Biochemist: How does a binder grip helices where greasy side chains lie among arginines and glutamates? The target is a DUF4351 domain-containing protein from Streptomyces, and the binder has 76 residues.

Target: MKTVQYFWRHPLAEQVREEGRVEGREEGRIETSRAMLLRLLEWRHIPVPTTVRARIESCTDLSQLEAWAERAVHTADAEELFVEE

Starting binder: GEEEEEEEDEDKSELLKRLQEFLEDGEEILARIRQLNKRAYSEENDEEAKEKLERIEDRIEWAIYFLKRLIKKLQQ

Structural biologist: It must cover nonpolar surface while accommodating those charges, here with two helices. Every structure and binding effect we discuss is computed, not measured. Each trial edits the binder and is compared with the baseline, the best design so far.

Biochemist: How is binding affected by Arg18His/Trp62Gln?

Structural biologist: Very negatively, the prediction says. In the baseline, Arg18 on the first helix touches target Trp43. Trp62 on the second lies against target Arg29, Thr32 and Leu62, hydrogen-bonding to Ser33 and the Arg29 backbone. The edited binder has no reliable placement, so its contacts can't be read.

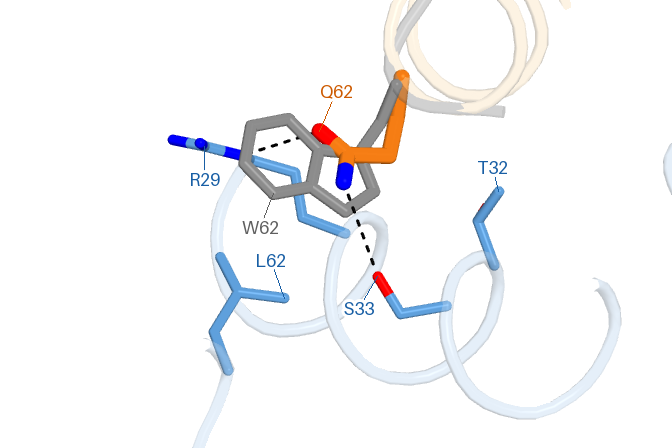
Trp62Gln near target Arg29, Thr32, Ser33 and Leu62, with the old side chain gray, the new orange and target residues blue. In every panel, a dashed line is a polar contact in that particular model; some don't hold up in repeat predictions, and the text doesn't count them.

Biochemist: Does Arg69Met give better affinity than the baseline?

Structural biologist: Yes, better predicted affinity, and it becomes the baseline. Arg69, on the second helix, forms salt bridges with target Glu66 and Glu70; methionine rests against both instead. Exposed salt bridges often earn little, and a flexible nonpolar chain may suit the glutamates' carbon stems.

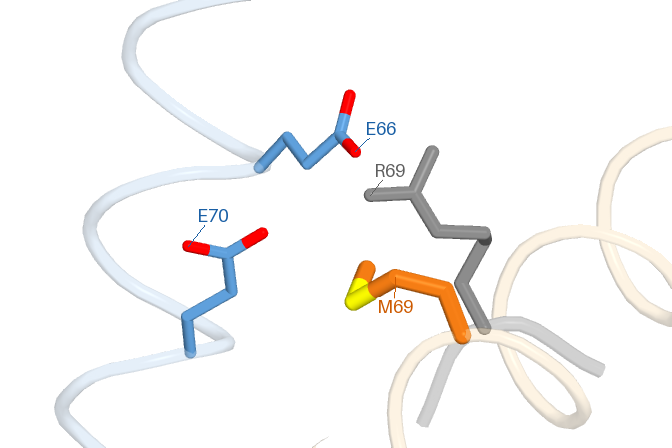
Arg69Met beside target Glu66 and Glu70.

Biochemist: Any benefit from Arg18His/Trp62Gln on this new baseline?

Structural biologist: None; it's a large predicted liability. His18 still touches target Trp43. Gln62 keeps target Arg29, Thr32 and the Ser33 hydrogen bond, but loses Leu62 and the backbone bond. Either edit could be responsible.

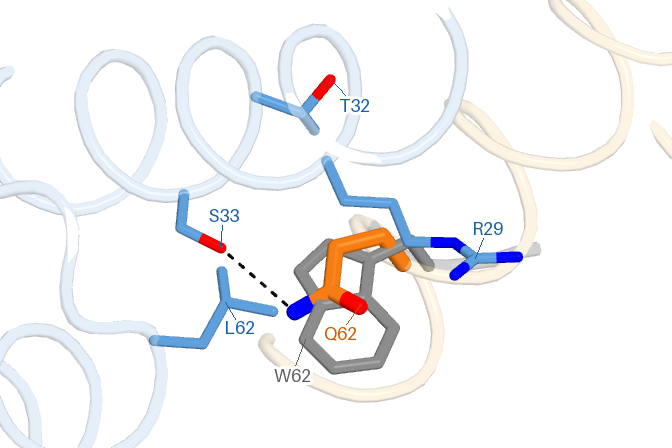
Trp62Gln with target Arg29, Thr32, Ser33 and Leu62.

Biochemist: What does Glu51Asp/Ile60Lys do to binding?

Structural biologist: Little, as modelled, so the baseline stays. These second-helix positions lose their contacts with target Val22 and Trp8, respectively, and the binder shifts. Those contacts seem dispensable.

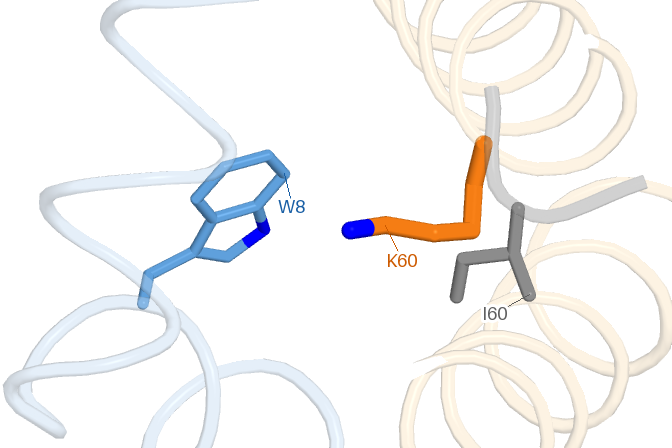
Ile60Lys near target Trp8.

Biochemist: Does Arg55Lys/Leu70Ile improve affinity?

Structural biologist: No, predicted affinity is poorer. Lys55 trades arginine's position near the like-charged target Arg25 for a salt bridge to Glu19, which looks favorable. But Ile70 touches only target Leu40 and Ala69, whereas leucine also reaches Val73, and binder Asp11 loses its salt bridge to target Arg44. Those losses may outweigh the gain.

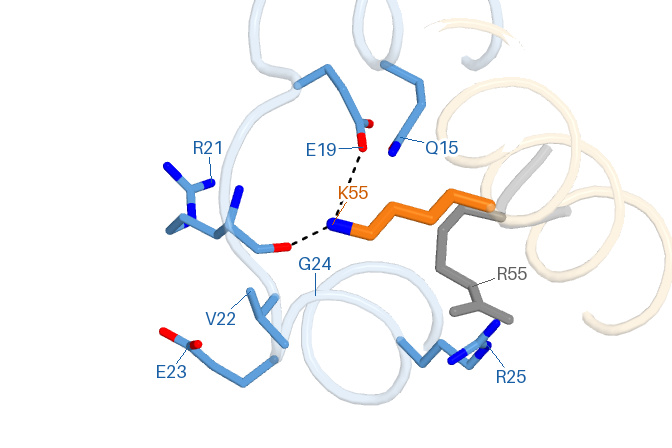
Arg55Lys near target Glu19, Glu23 and Arg25.

Biochemist: Any benefit from Arg18His/Phe66Leu?

Structural biologist: Yes, a predicted benefit, and both carry forward. His18 keeps target Trp43, while binder Glu14 gains a hydrogen bond to target His45. Leu66 retains phenylalanine's contacts with target Ser33 and Met36, but not Glu66 and Ala69. Neither edit can claim the credit alone, though His18 is evidently tolerable here.

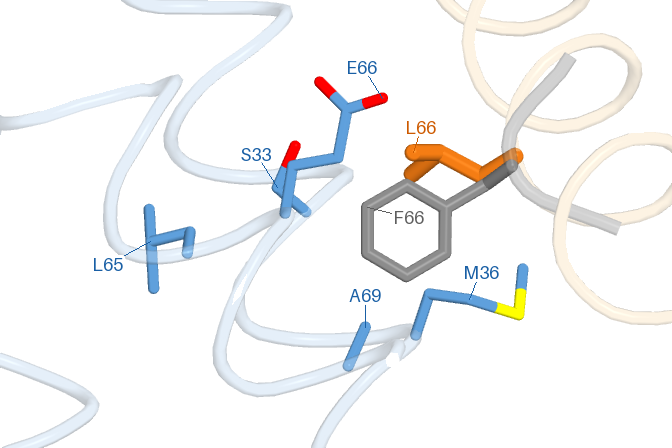
Phe66Leu among target Ser33, Met36, Glu66 and Ala69.

Biochemist: How does binding respond to Leu66Val/Met69Gly?

Structural biologist: Negatively, in the model. Val66 keeps target Met36 but loses Ser33, and Gly69 leaves both target glutamates. Shortening both side chains probably sacrifices useful surface, and glycine may also loosen the helix.

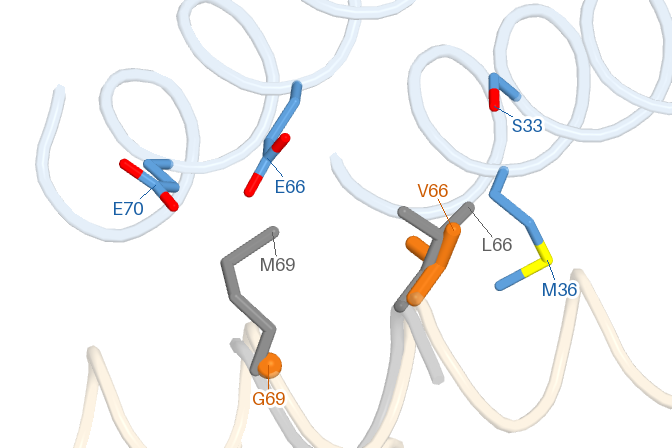
Leu66Val/Met69Gly with target Ser33, Met36, Glu66 and Glu70.

Biochemist: Is affinity better with Glu7Lys?

Structural biologist: No, predicted affinity is about equal, so it isn't kept. Neither side chain at this first-helix position steadily touches the target, which may be why reversing the charge matters little.

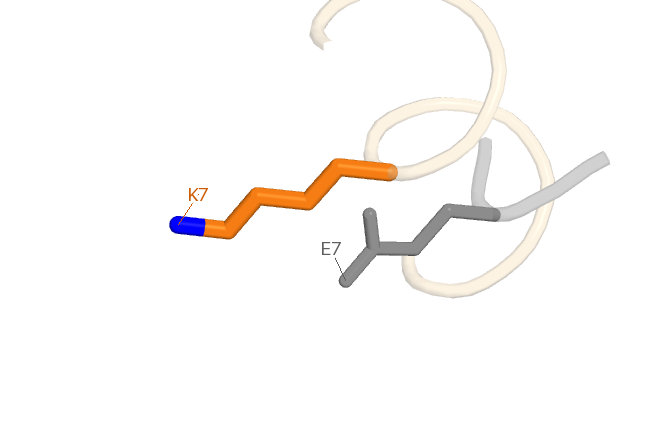
Glu7Lys, with no target residue close enough to draw.

Biochemist: Does Arg59Leu/Ile60Gly offer any benefit?

Structural biologist: None; the predicted harm is large. Arg59 touches target Val16 and Gly28 and forms a salt bridge with Glu31. Leucine touches Gly28 and Arg29 but cannot pair charges. Gly60 gives up isoleucine's contact, currently with target Val16. The lost bridge, lost surface and a more flexible helix could all contribute.

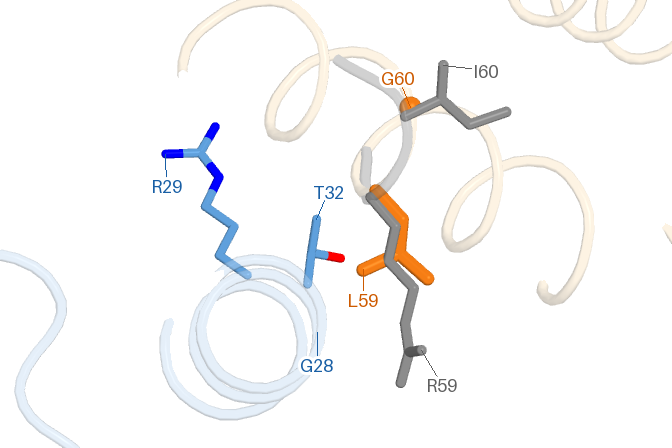
Arg59Leu/Ile60Gly near target Gly28, Arg29 and Thr32, with the old binder overlaid on the new pose.

Biochemist: How is binding affected by Leu67Phe/Met69Leu?

Structural biologist: Negatively, by prediction. Phe67 adds target Trp43 to its Met36 contact, while Leu69 keeps Glu66 but loses Glu70. The binder shifts, and its Ile29 loses target His10 and Leu12. The bulkier ring may disturb the fit, though it isn't tested alone.

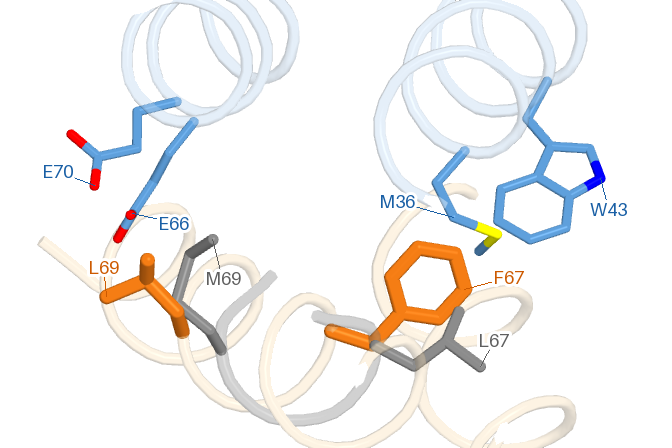
Leu67Phe/Met69Leu with target Met36, Trp43, Glu66 and Glu70.

Biochemist: Does Gly1Ser/Phe22Glu beat the baseline's affinity?

Structural biologist: Yes, computed affinity is better, making this the baseline. Position 1 makes no steady contact either way. Phe22, on the first helix, touches target His10, Leu12, Met36, Arg39 and Trp43. Glutamate keeps Trp43 and forms a salt bridge with Arg39. The pose shifts, bringing binder Lys52 against target Val16, and binder Arg55 and Arg59 against target Glu23. The charge pairing and new seating plausibly help, although Glu22 isn't isolated.

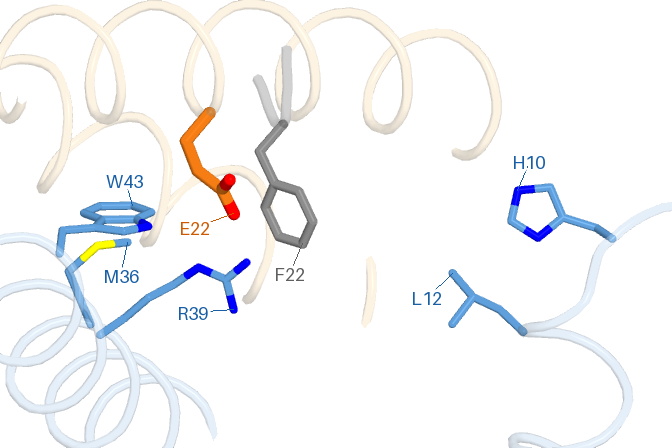
Phe22Glu among target His10, Leu12, Met36, Arg39 and Trp43.

Biochemist: Any benefit from Trp62Gln by itself?

Structural biologist: None; alone it's a severe predicted liability. Like tryptophan, glutamine touches target Arg29 and Thr32 and hydrogen-bonds to Ser33, though binder Arg59 loses some contact with target Glu23. The contacts hardly explain so large a drop. I infer that the broad, rigid indole covers this surface in a way a small amide cannot.

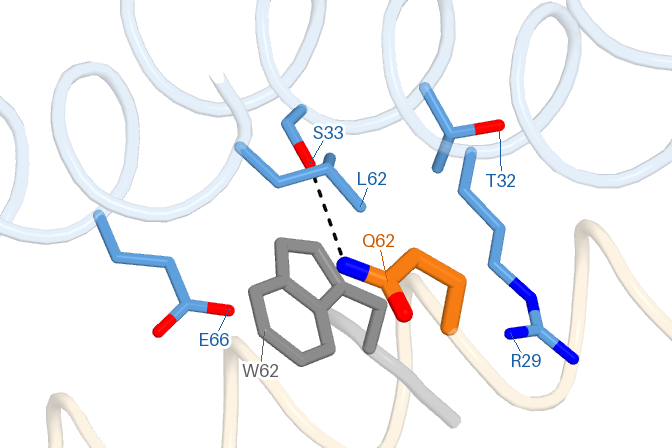
Trp62Gln with target Arg29, Thr32, Ser33, Leu62 and Glu66.

Biochemist: What happens to binding with Glu51Asp/Trp62Gln?

Structural biologist: It's predicted to suffer badly. The shorter Asp51 loses target Val22, as does neighboring binder Lys52, while Gln62 keeps the same three partners. Losing the indole is probably enough to explain it.

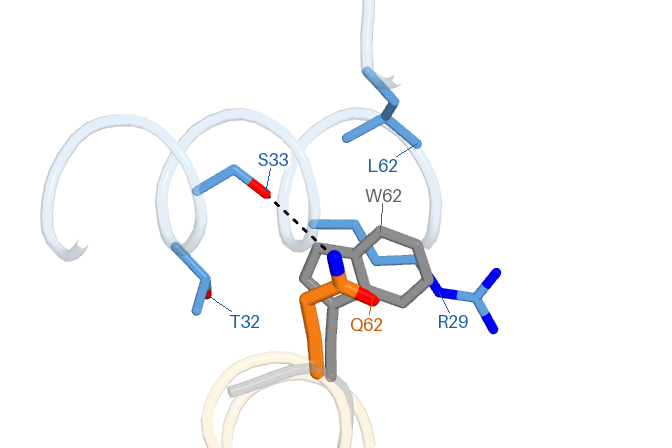
Trp62Gln beside target Arg29, Thr32, Ser33 and Leu62.

Biochemist: Does Lys17Arg/Trp62Gln give better affinity?

Structural biologist: No, far poorer predicted affinity. Position 17, on the first helix, makes no steady contact with either side chain. Gln62 keeps its partners, but binder Arg55 and Arg59 again show how the surroundings can loosen, losing contact with target Glu23. The missing tryptophan is the likely cause.

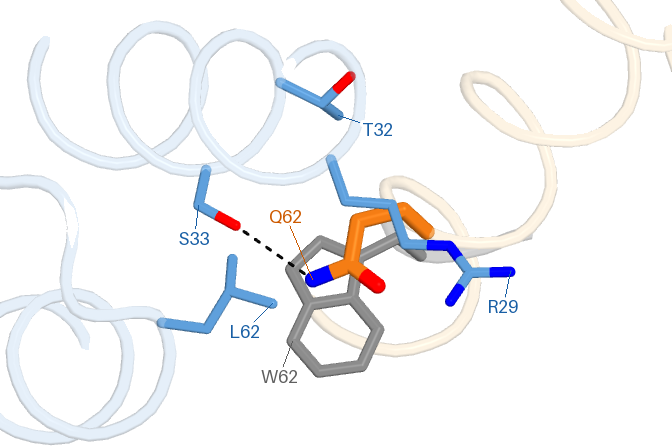
Trp62Gln facing target Arg29, Thr32, Ser33 and Leu62.

Biochemist: Any benefit from Arg59Lys/Met69Ile?

Structural biologist: No predicted benefit or harm, so the baseline stands. Arg59 now forms salt bridges with target Glu23 and Glu31; lysine keeps only the first. Ile69 keeps target Glu70 but loses Glu66. Retaining positive charge at 59 and nonpolar bulk at 69 may suffice.

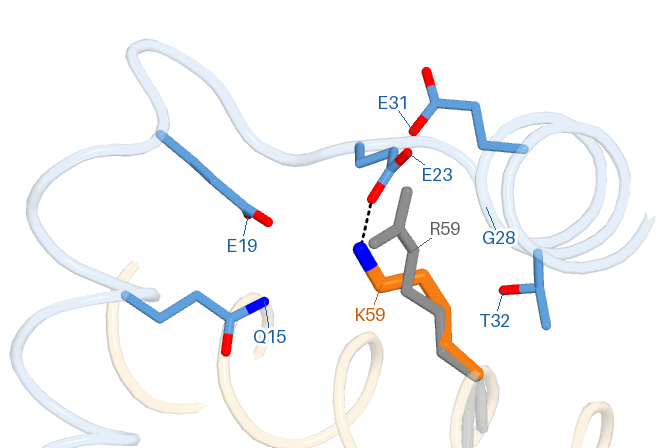
Arg59Lys near target Glu23, Gly28 and Glu31.

Biochemist: How is binding affected by Tyr65Phe?

Structural biologist: It isn't, really, in the model, and tyrosine stays. Removing the hydroxyl ends both the hydrogen bond and the steady contact with target Glu66. Perhaps water satisfies that glutamate equally well.

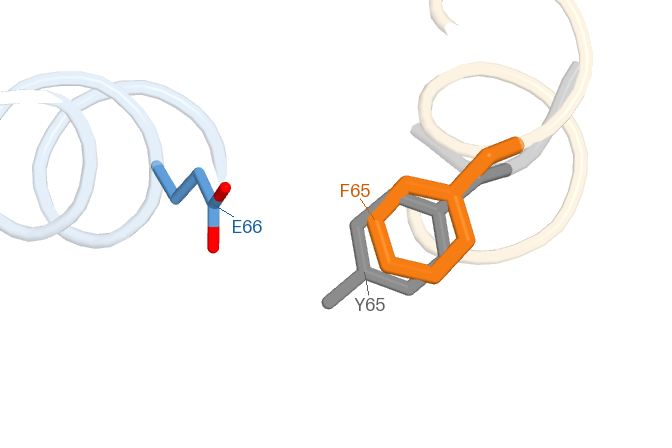
Tyr65Phe beside target Glu66.

Biochemist: Does Lys73Glu raise affinity?

Structural biologist: No, computed affinity is about equal, and lysine stays. Near the second helix's end, Lys73 only grazes target Glu70 and His74. Glutamate hydrogen-bonds to His74 but sits near the like-charged Glu70, so the effects may cancel.

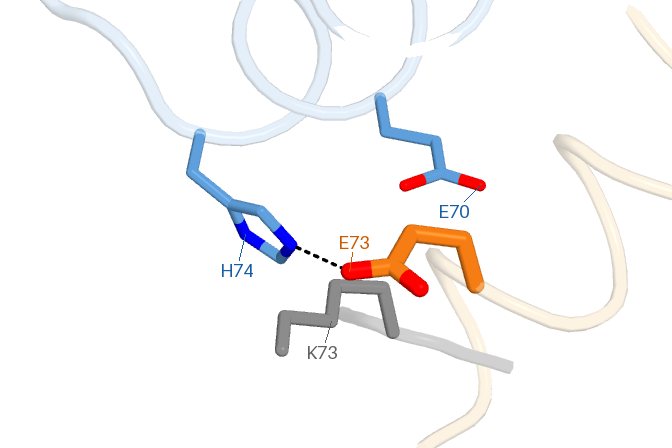
Lys73Glu with target Glu70 and His74.

Biochemist: Any benefit from Asn45Gln?

Structural biologist: Neither benefit nor harm is predicted, so it isn't adopted. Neither amide in this binder loop steadily contacts the target. Binder Leu15 loses target Leu40, at no apparent cost.

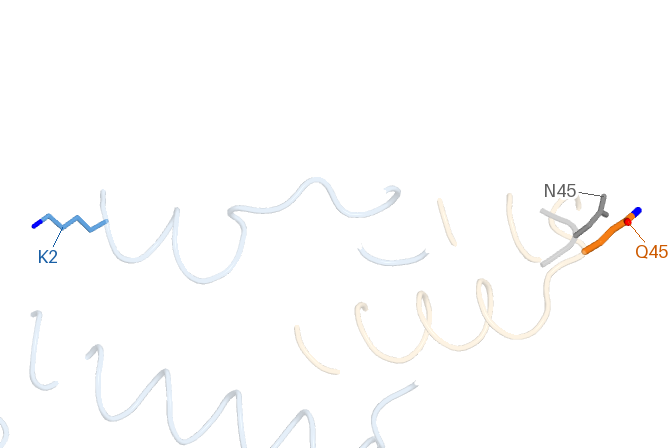
Asn45Gln near target Lys2.

Biochemist: Which design is best overall?

Structural biologist: The one carrying Gly1Ser/Arg18His/Phe22Glu/Phe66Leu/Arg69Met. Its interface is confidently modelled, and it is predicted to bind far better than the start.

Final binder: SEEEEEEEDEDKSELLKHLQEELEDGEEILARIRQLNKRAYSEENDEEAKEKLERIEDRIEWAIYLLKMLIKKLQQ

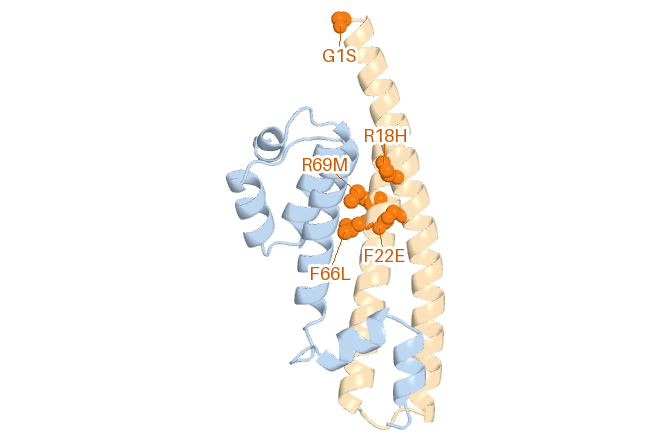
The final complex, with the target pale blue, the binder pale orange and changed side chains as orange spheres.

Biochemist: So what does this target want from a binder?

Structural biologist: Most clearly, the predictions favor tryptophan at binder position 62, against target Arg29, Thr32 and Ser33. The best design also covers target Met36, Leu40, Trp43 and Val73 with leucines at 15, 19, 66, 67, 70 and 74, and places His18 against target Trp43. Binder position 69 favors methionine over arginine.

Around that nonpolar surface, the favored design matches charges: binder Glu22 with target Arg39, binder Asp58 with target Arg25 and Arg29, and a positive side chain at 59 with target Glu23 and Glu31. The tested edits at binder positions 7, 45, 65 and 73 matter little.

The predictions argue against glutamine at 62. More tentatively, because these edits come in pairs, avoid glycine at 60 or 69, leucine at 59, valine at 66, isoleucine at 70 and phenylalanine at 67.